# Fitting a two-helix minibinder to a VOC family protein

How does a small protein grip a surface that mixes exposed carboxylates, backbone groups and nonpolar side chains? Charges attract partners but are costly to strip of water, while hydrocarbon contacts depend on shape. This site, on a VOC family protein from Bacillaceae, poses that problem to a 70-residue minibinder.

Target sequence: MIKGIAHTAFIVEDMEASLHFYCNVLGLEHAFNVQKDNGEPWIEYVKAAPRQYIELFHGGTPSSGRSPDEAGPHHLCLLVDDVEKTAEQLKSRGVDLDTEPKRGIGKNTQCWLRDPDGNKIELLAPDPASPHNQ

Starting binder: QTIKEIQIIIKTLKRILERLLRRVKEPLEKGEPFSPEERRRYARQFRILIRSMRFQRRKLREAKKKAKKQ

Here is the predicted structure of the unmutated complex.
Amino acid sequence: MIKGIAHTAFIVEDMEASLHFYCNVLGLEHAFNVQKDNGEPWIEYVKAAPRQYIELFHGGTPSSGRSPDEAGPHHLCLLVDDVEKTAEQLKSRGVDLDTEPKRGIGKNTQCWLRDPDGNKIELLAPDPASPHNQ
Amino acid sequence: QTIKEIQIIIKTLKRILERLLRRVKEPLEKGEPFSPEERRRYARQFRILIRSMRFQRRKLREAKKKAKKQ
């Protein structure tokens, strides 16, 4: 039986930049790492919630980006208590939002931003009556 | 967050900025222009670094003031 999503993963170009973004800017915890068999760094684990992680793989090359309609990964969504308050804190820490906080479909509040490699990130605060809160 | 922790973050941001500058400079010296998407990505990375540095320097000043009062 599947019990949930354990992690999502990205290959990153500059690990110090990504760890700064996810940990110092977004406020997530750099929980642990995994080394390759030769002892070199391989994967950094950022804790998003109990038993839920973002894996960051060392050694990524620069990405040219994707077209909006290209099939594949679209975004990572992070749950927050208050999108407007979080957005203000992130802007003060240096984040350029792709969109300002707004009420979306299902009355959830959301905004969008990108990590250093250009991965889309949604911040979401579901309305209590939203299907997302079941 | 201690003064030492903030100083470590600032040092890390400086290293990241230096690497980013080298990455941008090398293709330009070879005459290899960036695509529009690459330009947007680099611009985003520079803005995050510069604004993060400004934020951390402000935090450092505030932490030093608080330590002086105690």

All structures and binding effects here come from computation, not measurement.

Binder helix 1 lies along the target from E13 to N24. Helix 2 runs past target S63, R114 to D117, and S92 to D96. Each candidate carries substitutions in the binder and is compared with the reference, the best design so far. Only a predicted improvement replaces the reference.

## Where the two helices meet the target

Problem: How does I16T+E37V stack up against the reference on predicted binding?

Solution: Behind it. In helix 1, I16 rests against target E16 and A17, whereas the smaller, polar threonine reaches only A17. In helix 2, valine shifts position 37's contact from target G65 to S64. Lost nonpolar coverage may matter, but either substitution could be responsible.

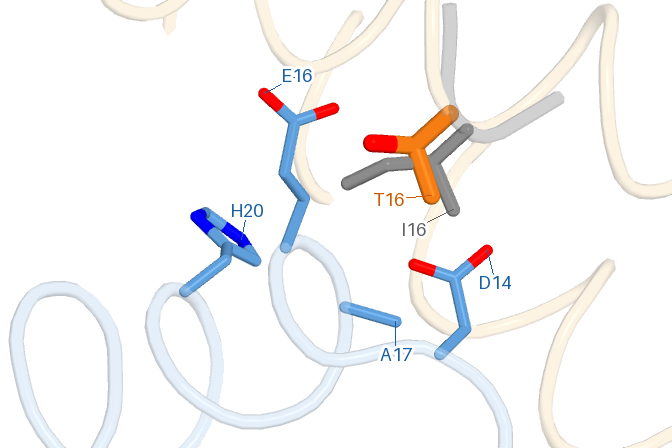
I16T beside target E16, A17 and H20, with the old side chain gray, the new one orange and target residues blue. The close-ups each come from a single predicted structure, whose polar contacts are dashed; some don't hold up in repeat predictions, and the text doesn't count them.

Problem: Is I48F predicted to bind less well than the reference?

Solution: No, better. I48, in helix 2, only grazes target G94, while phenylalanine settles against H20, F21, V25, G94 and V95. This largely nonpolar patch plausibly suits it better than the β-branched isoleucine. The I48F candidate becomes the reference.

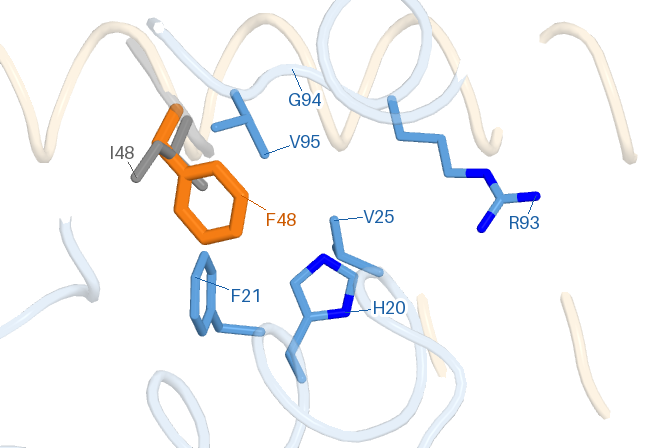
I48F among target H20, F21, V25, G94 and V95.

Problem: How does F48E+R51H change predicted affinity?

Solution: It probably lowers it. Glutamate hydrogen-bonds to the target D96 backbone but leaves H20, F21 and V25. Histidine keeps R51's contact with target G94 without its salt bridge to D96. A carboxylate beside a nonpolar patch and a lost ion pair could both contribute.

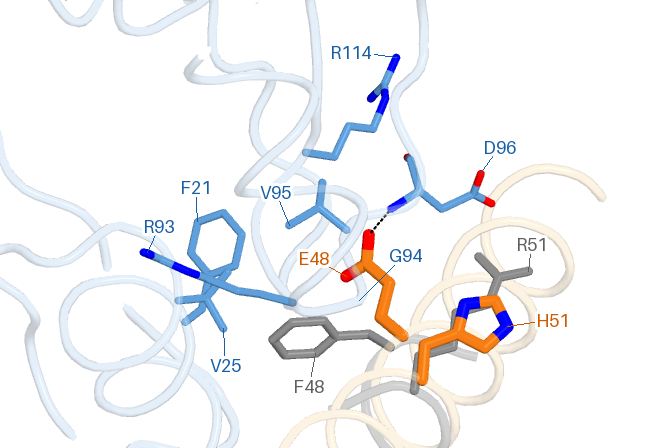
F48E+R51H near target F21, G94, V95 and D96.

## Helix 2 and the loop before it

Problem: Is R54V expected to bind less or more avidly than the reference?

Solution: About equally avidly. Neither side chain at this helix 2 position makes lasting contact with the target, so the lost charge apparently matters little.

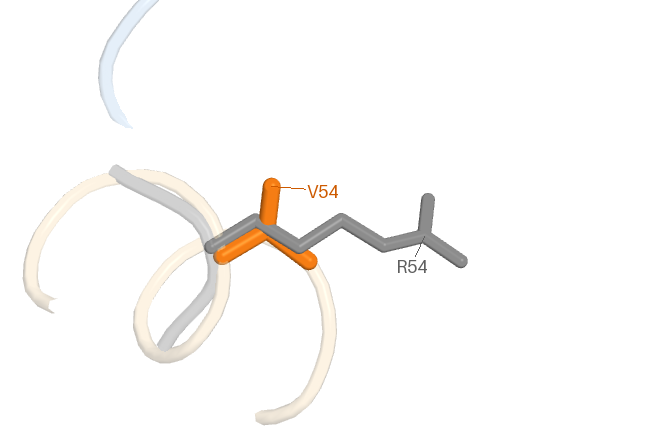
R54V, with no target residue near enough to draw.

Problem: Does F34L improve predicted binding?

Solution: No, it is roughly neutral. Position 34 sits in the binder's connecting loop, where neither hydrophobic residue engages the target.

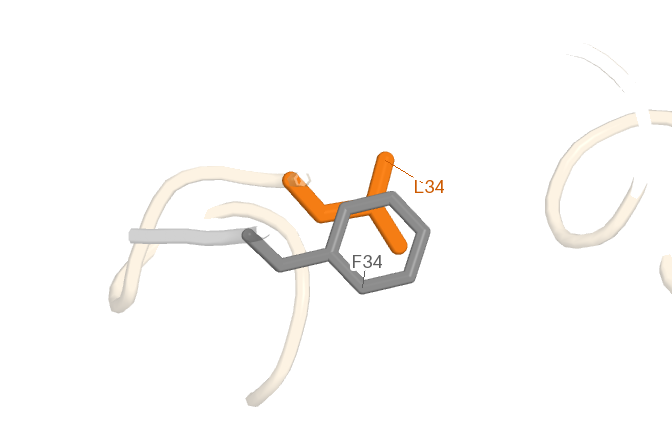
F34L, with no target residue within drawing range.

Problem: How does F48L compare with the reference on predicted binding?

Solution: Roughly level. Leucine retains only target G94 from the ring's patch, while binder R41 and Q45 gain contacts with target D117 and P116. These may compensate, but the contacts do not fully explain why leucine matches phenylalanine when isoleucine falls short. An aromatic ring seems optional.

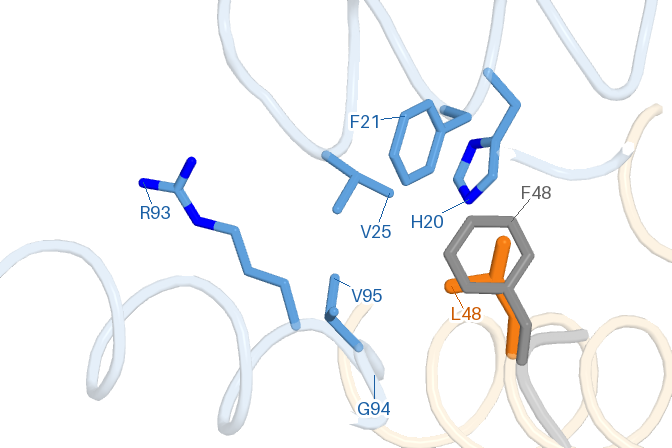
F48L beside target H20, F21, V25 and G94.

Problem: Is R51K+F55A predicted to bind less well than the reference?

Solution: No, about as well. Lysine preserves the contact with target G94 and the salt bridge to D96. Alanine still touches target R93, as F55 does, and binder R58 gains a hydrogen bond to the target S92 backbone. In this pairing, the ring at 55 appears dispensable.

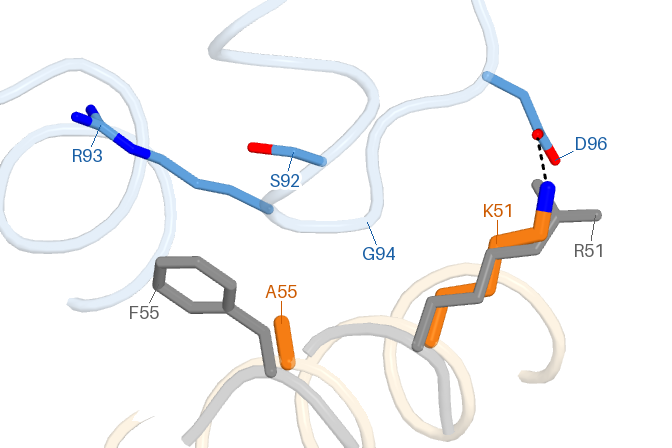
R51K+F55A near target S92, R93, G94 and D96.

Problem: How does R47L+F55L change predicted affinity?

Solution: It probably lowers it. L55 still meets target R93, but L47 cannot replace R47's salt bridge to target D96. Binder R51 also loses its bridge to D96, and binder S52 its hydrogen bond to the R93 backbone. Leaving D96 unpaired is a plausible cause, though neither substitution is tested alone.

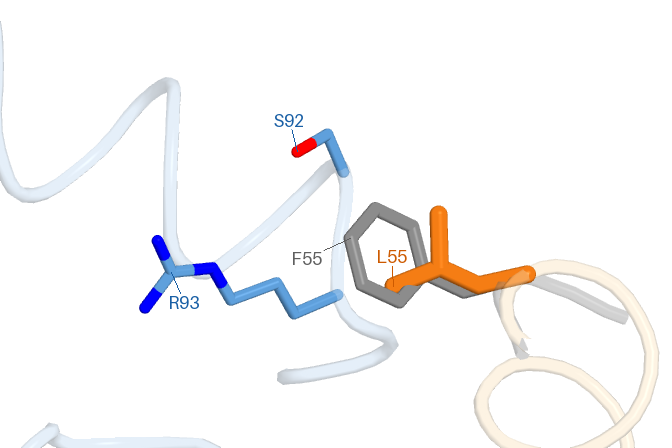
F55L beside target S92 and R93.

Problem: Is R44E+F48S expected to bind less or more avidly than the reference?

Solution: Far less avidly. R44 lies against target R114 despite their like charges, and F48 covers the nonpolar patch. The candidate cannot be placed reliably on the target, so its contacts are unknown. Serine offers little hydrophobic surface, and glutamate might be repelled by nearby target aspartates, but both explanations are conjecture.

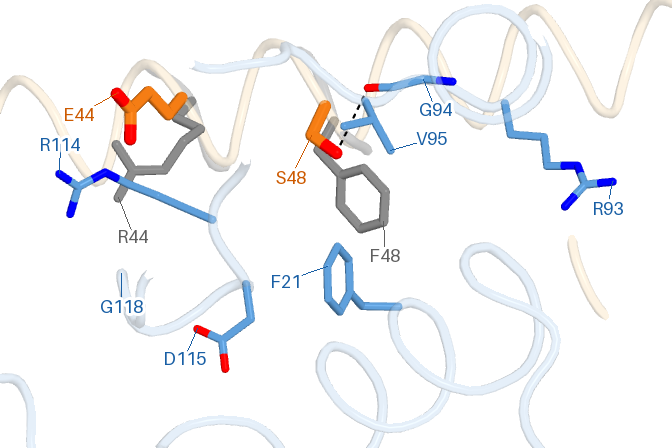
F48S+R44E near target F21, G94, V95 and R114.

## Between target H20 and D96

Problem: Does L13Y+F55Y improve predicted binding?

Solution: No, it makes it far worse. In helix 1, Y13 keeps L13's contact with target H20 and adds a hydrogen bond, while Y55 touches target S92 as well as R93. However, binder F48 loses target H20 and F21, binder I9 loses N24, and new contacts appear at target S64 and G65. The tyrosines together may shift the binder off its nonpolar seat.

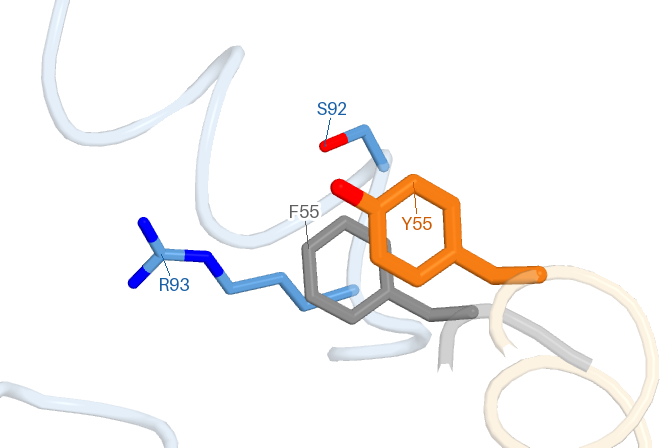
F55Y next to target S92 and R93.

Problem: How does I9Q stack up against the reference on predicted binding?

Solution: Behind it. I9, in helix 1, leans on target N24. Glutamine keeps that contact and also reaches H20, with a hydrogen bond. That bond may not repay the cost of taking an amide out of water and giving up a hydrophobic side chain.

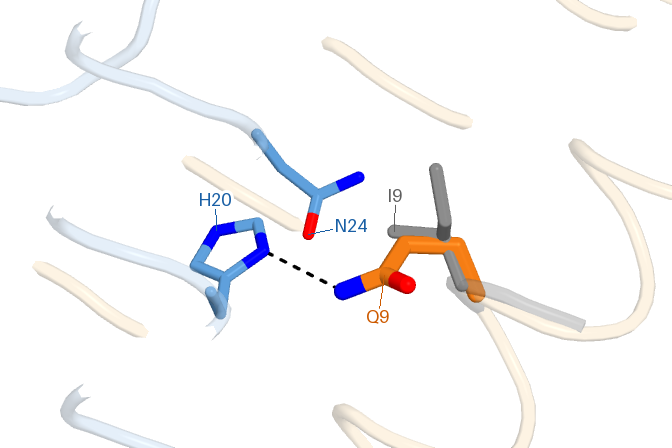
I9Q beside target H20 and N24.

Problem: Is R44I+R51I predicted to bind less well than the reference?

Solution: Yes, far less well. I44 gives up arginine's contact with target R114 and only brushes D96. I51 stays against target G94 but cannot form a salt bridge to D96. Short, branched hydrocarbons seem ill suited to this charged rim, though each one's share is unknown.

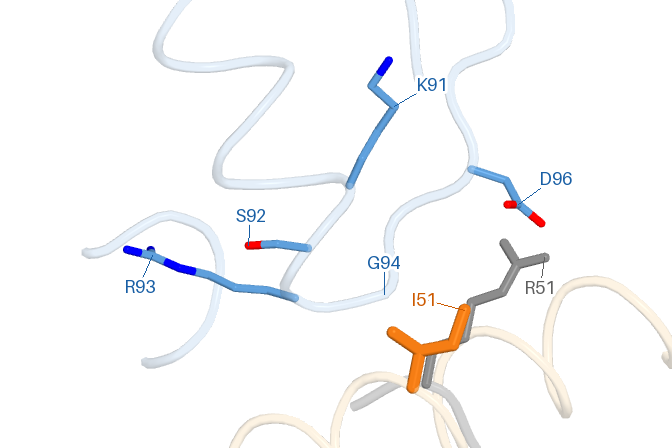
R51I near target R93, G94 and D96.

Problem: How does L13V+E37A change predicted affinity?

Solution: It probably leaves it about unchanged. Valine maintains the contact with target H20, and position 37 only skims the target's S64 loop before and after. Binder S52 loses its hydrogen bond to the target R93 backbone, apparently at little net cost.

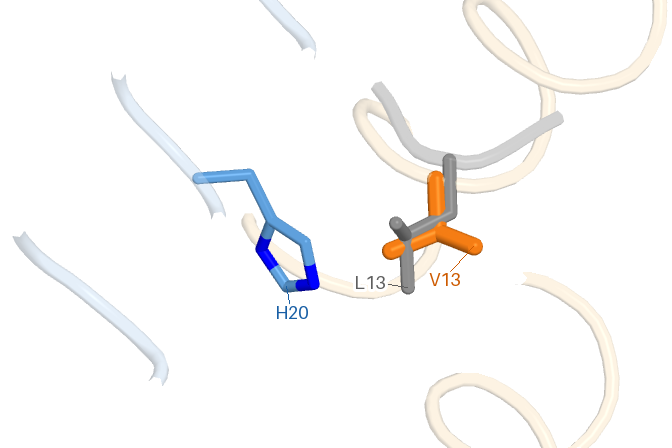
L13V beside target H20.

## The carboxylates around target E13 and D96

Problem: Is R41N expected to bind less or more avidly than the reference?

Solution: About equally avidly. In the reference, R41 of helix 2 forms a salt bridge with target E13 and a hydrogen bond to the S63 backbone. Asparagine holds neither, suggesting that these bonds gain little over bonds to water.

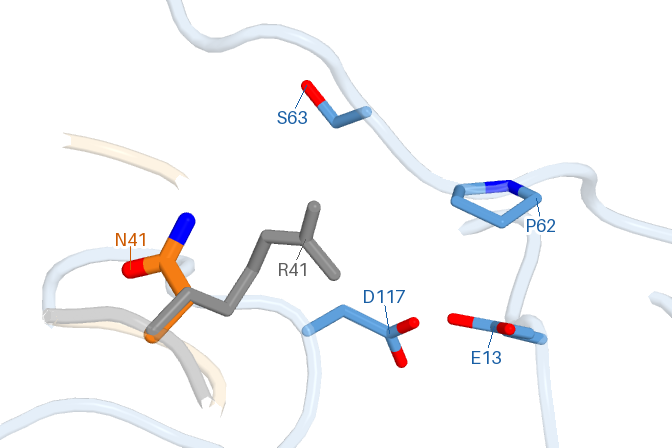
R41N near target E13, S63 and D117.

Problem: Does R41W improve predicted binding?

Solution: No, it makes it worse. Tryptophan loses the same bonds and scarcely reaches target P116. Binder R44 leaves target R114 for D96 and D98, Q45 loses its hydrogen bond to the target P116 backbone, and R23 loses close packing with target E13. Since asparagine is tolerated, disruption by the bulky ring is the likelier cause.

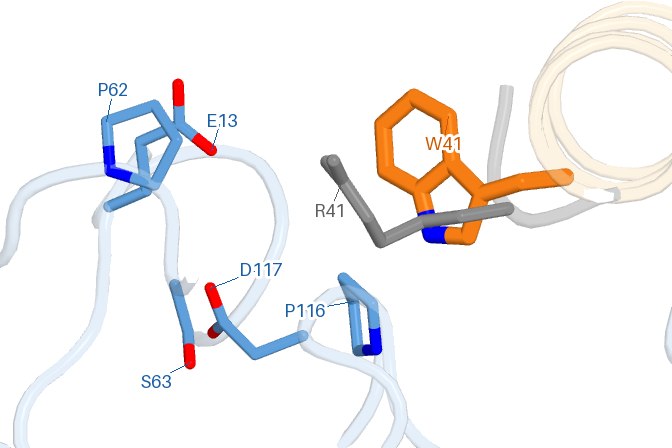
R41W near target E13, S63 and P116.

Problem: How does K25A+Y42R compare with the reference on predicted binding?

Solution: It comes out ahead. Position 25, in helix 1, stays clear of the target either way. Y42, in helix 2, has no stable contact, but R42 forms a salt bridge with target E13, and binder R41 now lies against target D117. The new ion pair is a plausible explanation, although K25A may contribute, perhaps by favoring the helix. This candidate becomes the reference.

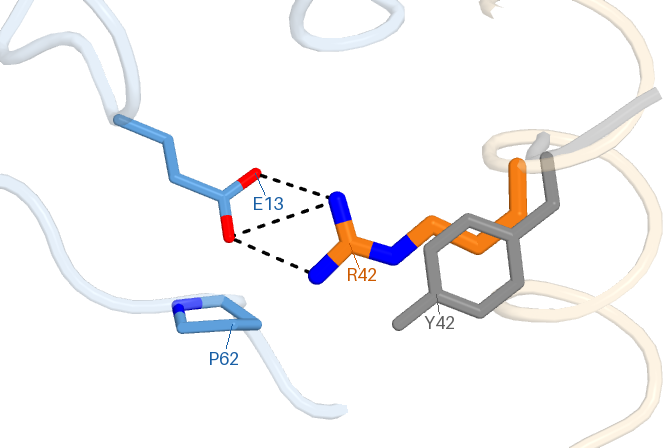
Y42R near target E13 and P62.

Problem: Is R51K predicted to bind less well than the reference?

Solution: No, just as well. Like arginine, lysine lies along target G94 and pairs with D96. Either long, positive side chain seems sufficient.

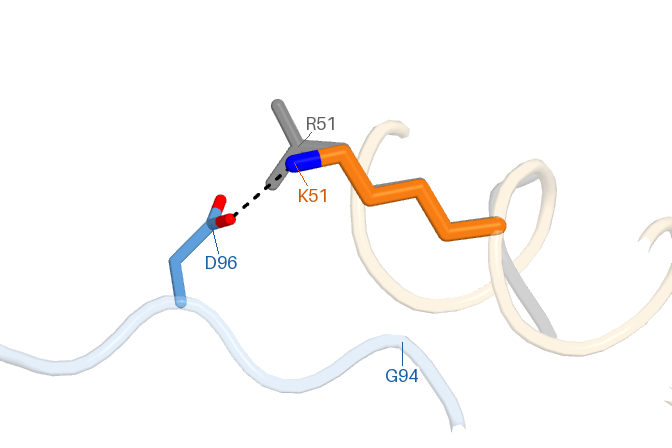
R51K beside target G94 and D96.

Problem: How does R19Y change predicted affinity?

Solution: It probably lowers it. R19, in helix 1, forms salt bridges with target D14 and E16. Tyrosine touches target E13 and D14 and hydrogen-bonds to E13, while binder R23 loses its D14 bridge and its packing against E13. A neutral ring apparently serves this acidic cluster less well than a positive charge.

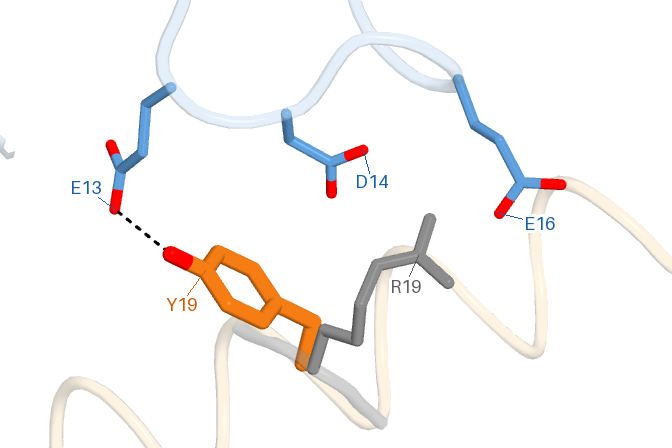
R19Y among target E13, D14 and E16.

Problem: Is R41K expected to bind less or more avidly than the reference?

Solution: About equally avidly. Lysine keeps the contact with target D117 and adds a salt bridge to E13. As with asparagine, whether position 41 pairs with E13 seems to make little difference.

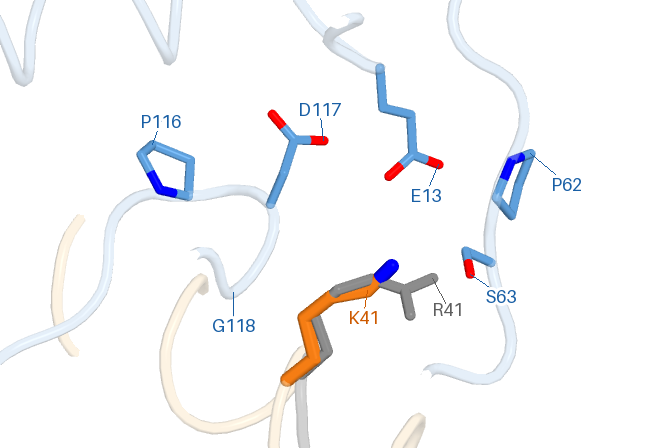
R41K near target E13, P116 and D117.

## The whole interface

The best design carries K25A+Y42R+I48F. It is predicted to bind far better than the starting binder, with a confidently modelled interface.

Final binder: QTIKEIQIIIKTLKRILERLLRRVAEPLEKGEPFSPEERRRRARQFRFLIRSMRFQRRKLREAKKKAKKQ

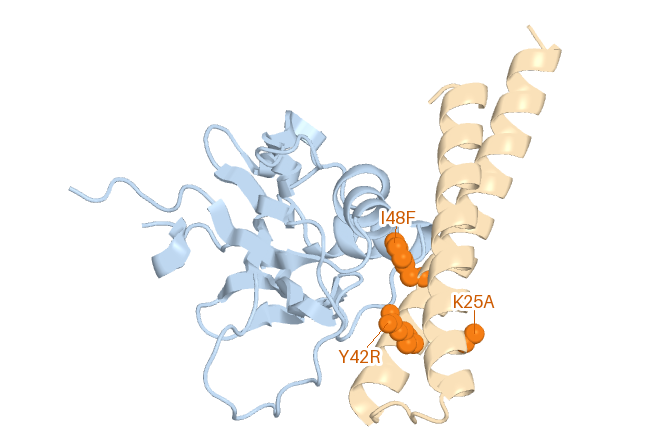
The final complex, with the target pale blue, the binder pale orange and the side chains that differ from the start as orange spheres.

The predictions favor a nonpolar center flanked by positive charges. Binder position 48, facing the target's F21, V25 and G94 patch, does best with phenylalanine or leucine. Along helix 1, they favor isoleucine over glutamine at 9 and, with less certainty from paired substitutions, isoleucine at 16 and leucine or valine at 13.

On one flank, binder R19 meets the target's E13, D14 and E16 cluster, joined by R15, R23 and R42, though R19 alone among these is tested singly. On the other, paired substitutions support keeping binder R47 and arginine or lysine at 51 for target D96, along with R44 beside target R114. Binder positions 34 and 54 tolerate the substitutions tried, and 41 accepts arginine, lysine or asparagine.

The predictions disfavor tryptophan at 41, tyrosine at 19, tyrosines at 13 and 55 together, and combinations that make 48 polar or remove the positive charges facing target D96. An added hydrogen bond or salt bridge does not by itself ensure better predicted binding.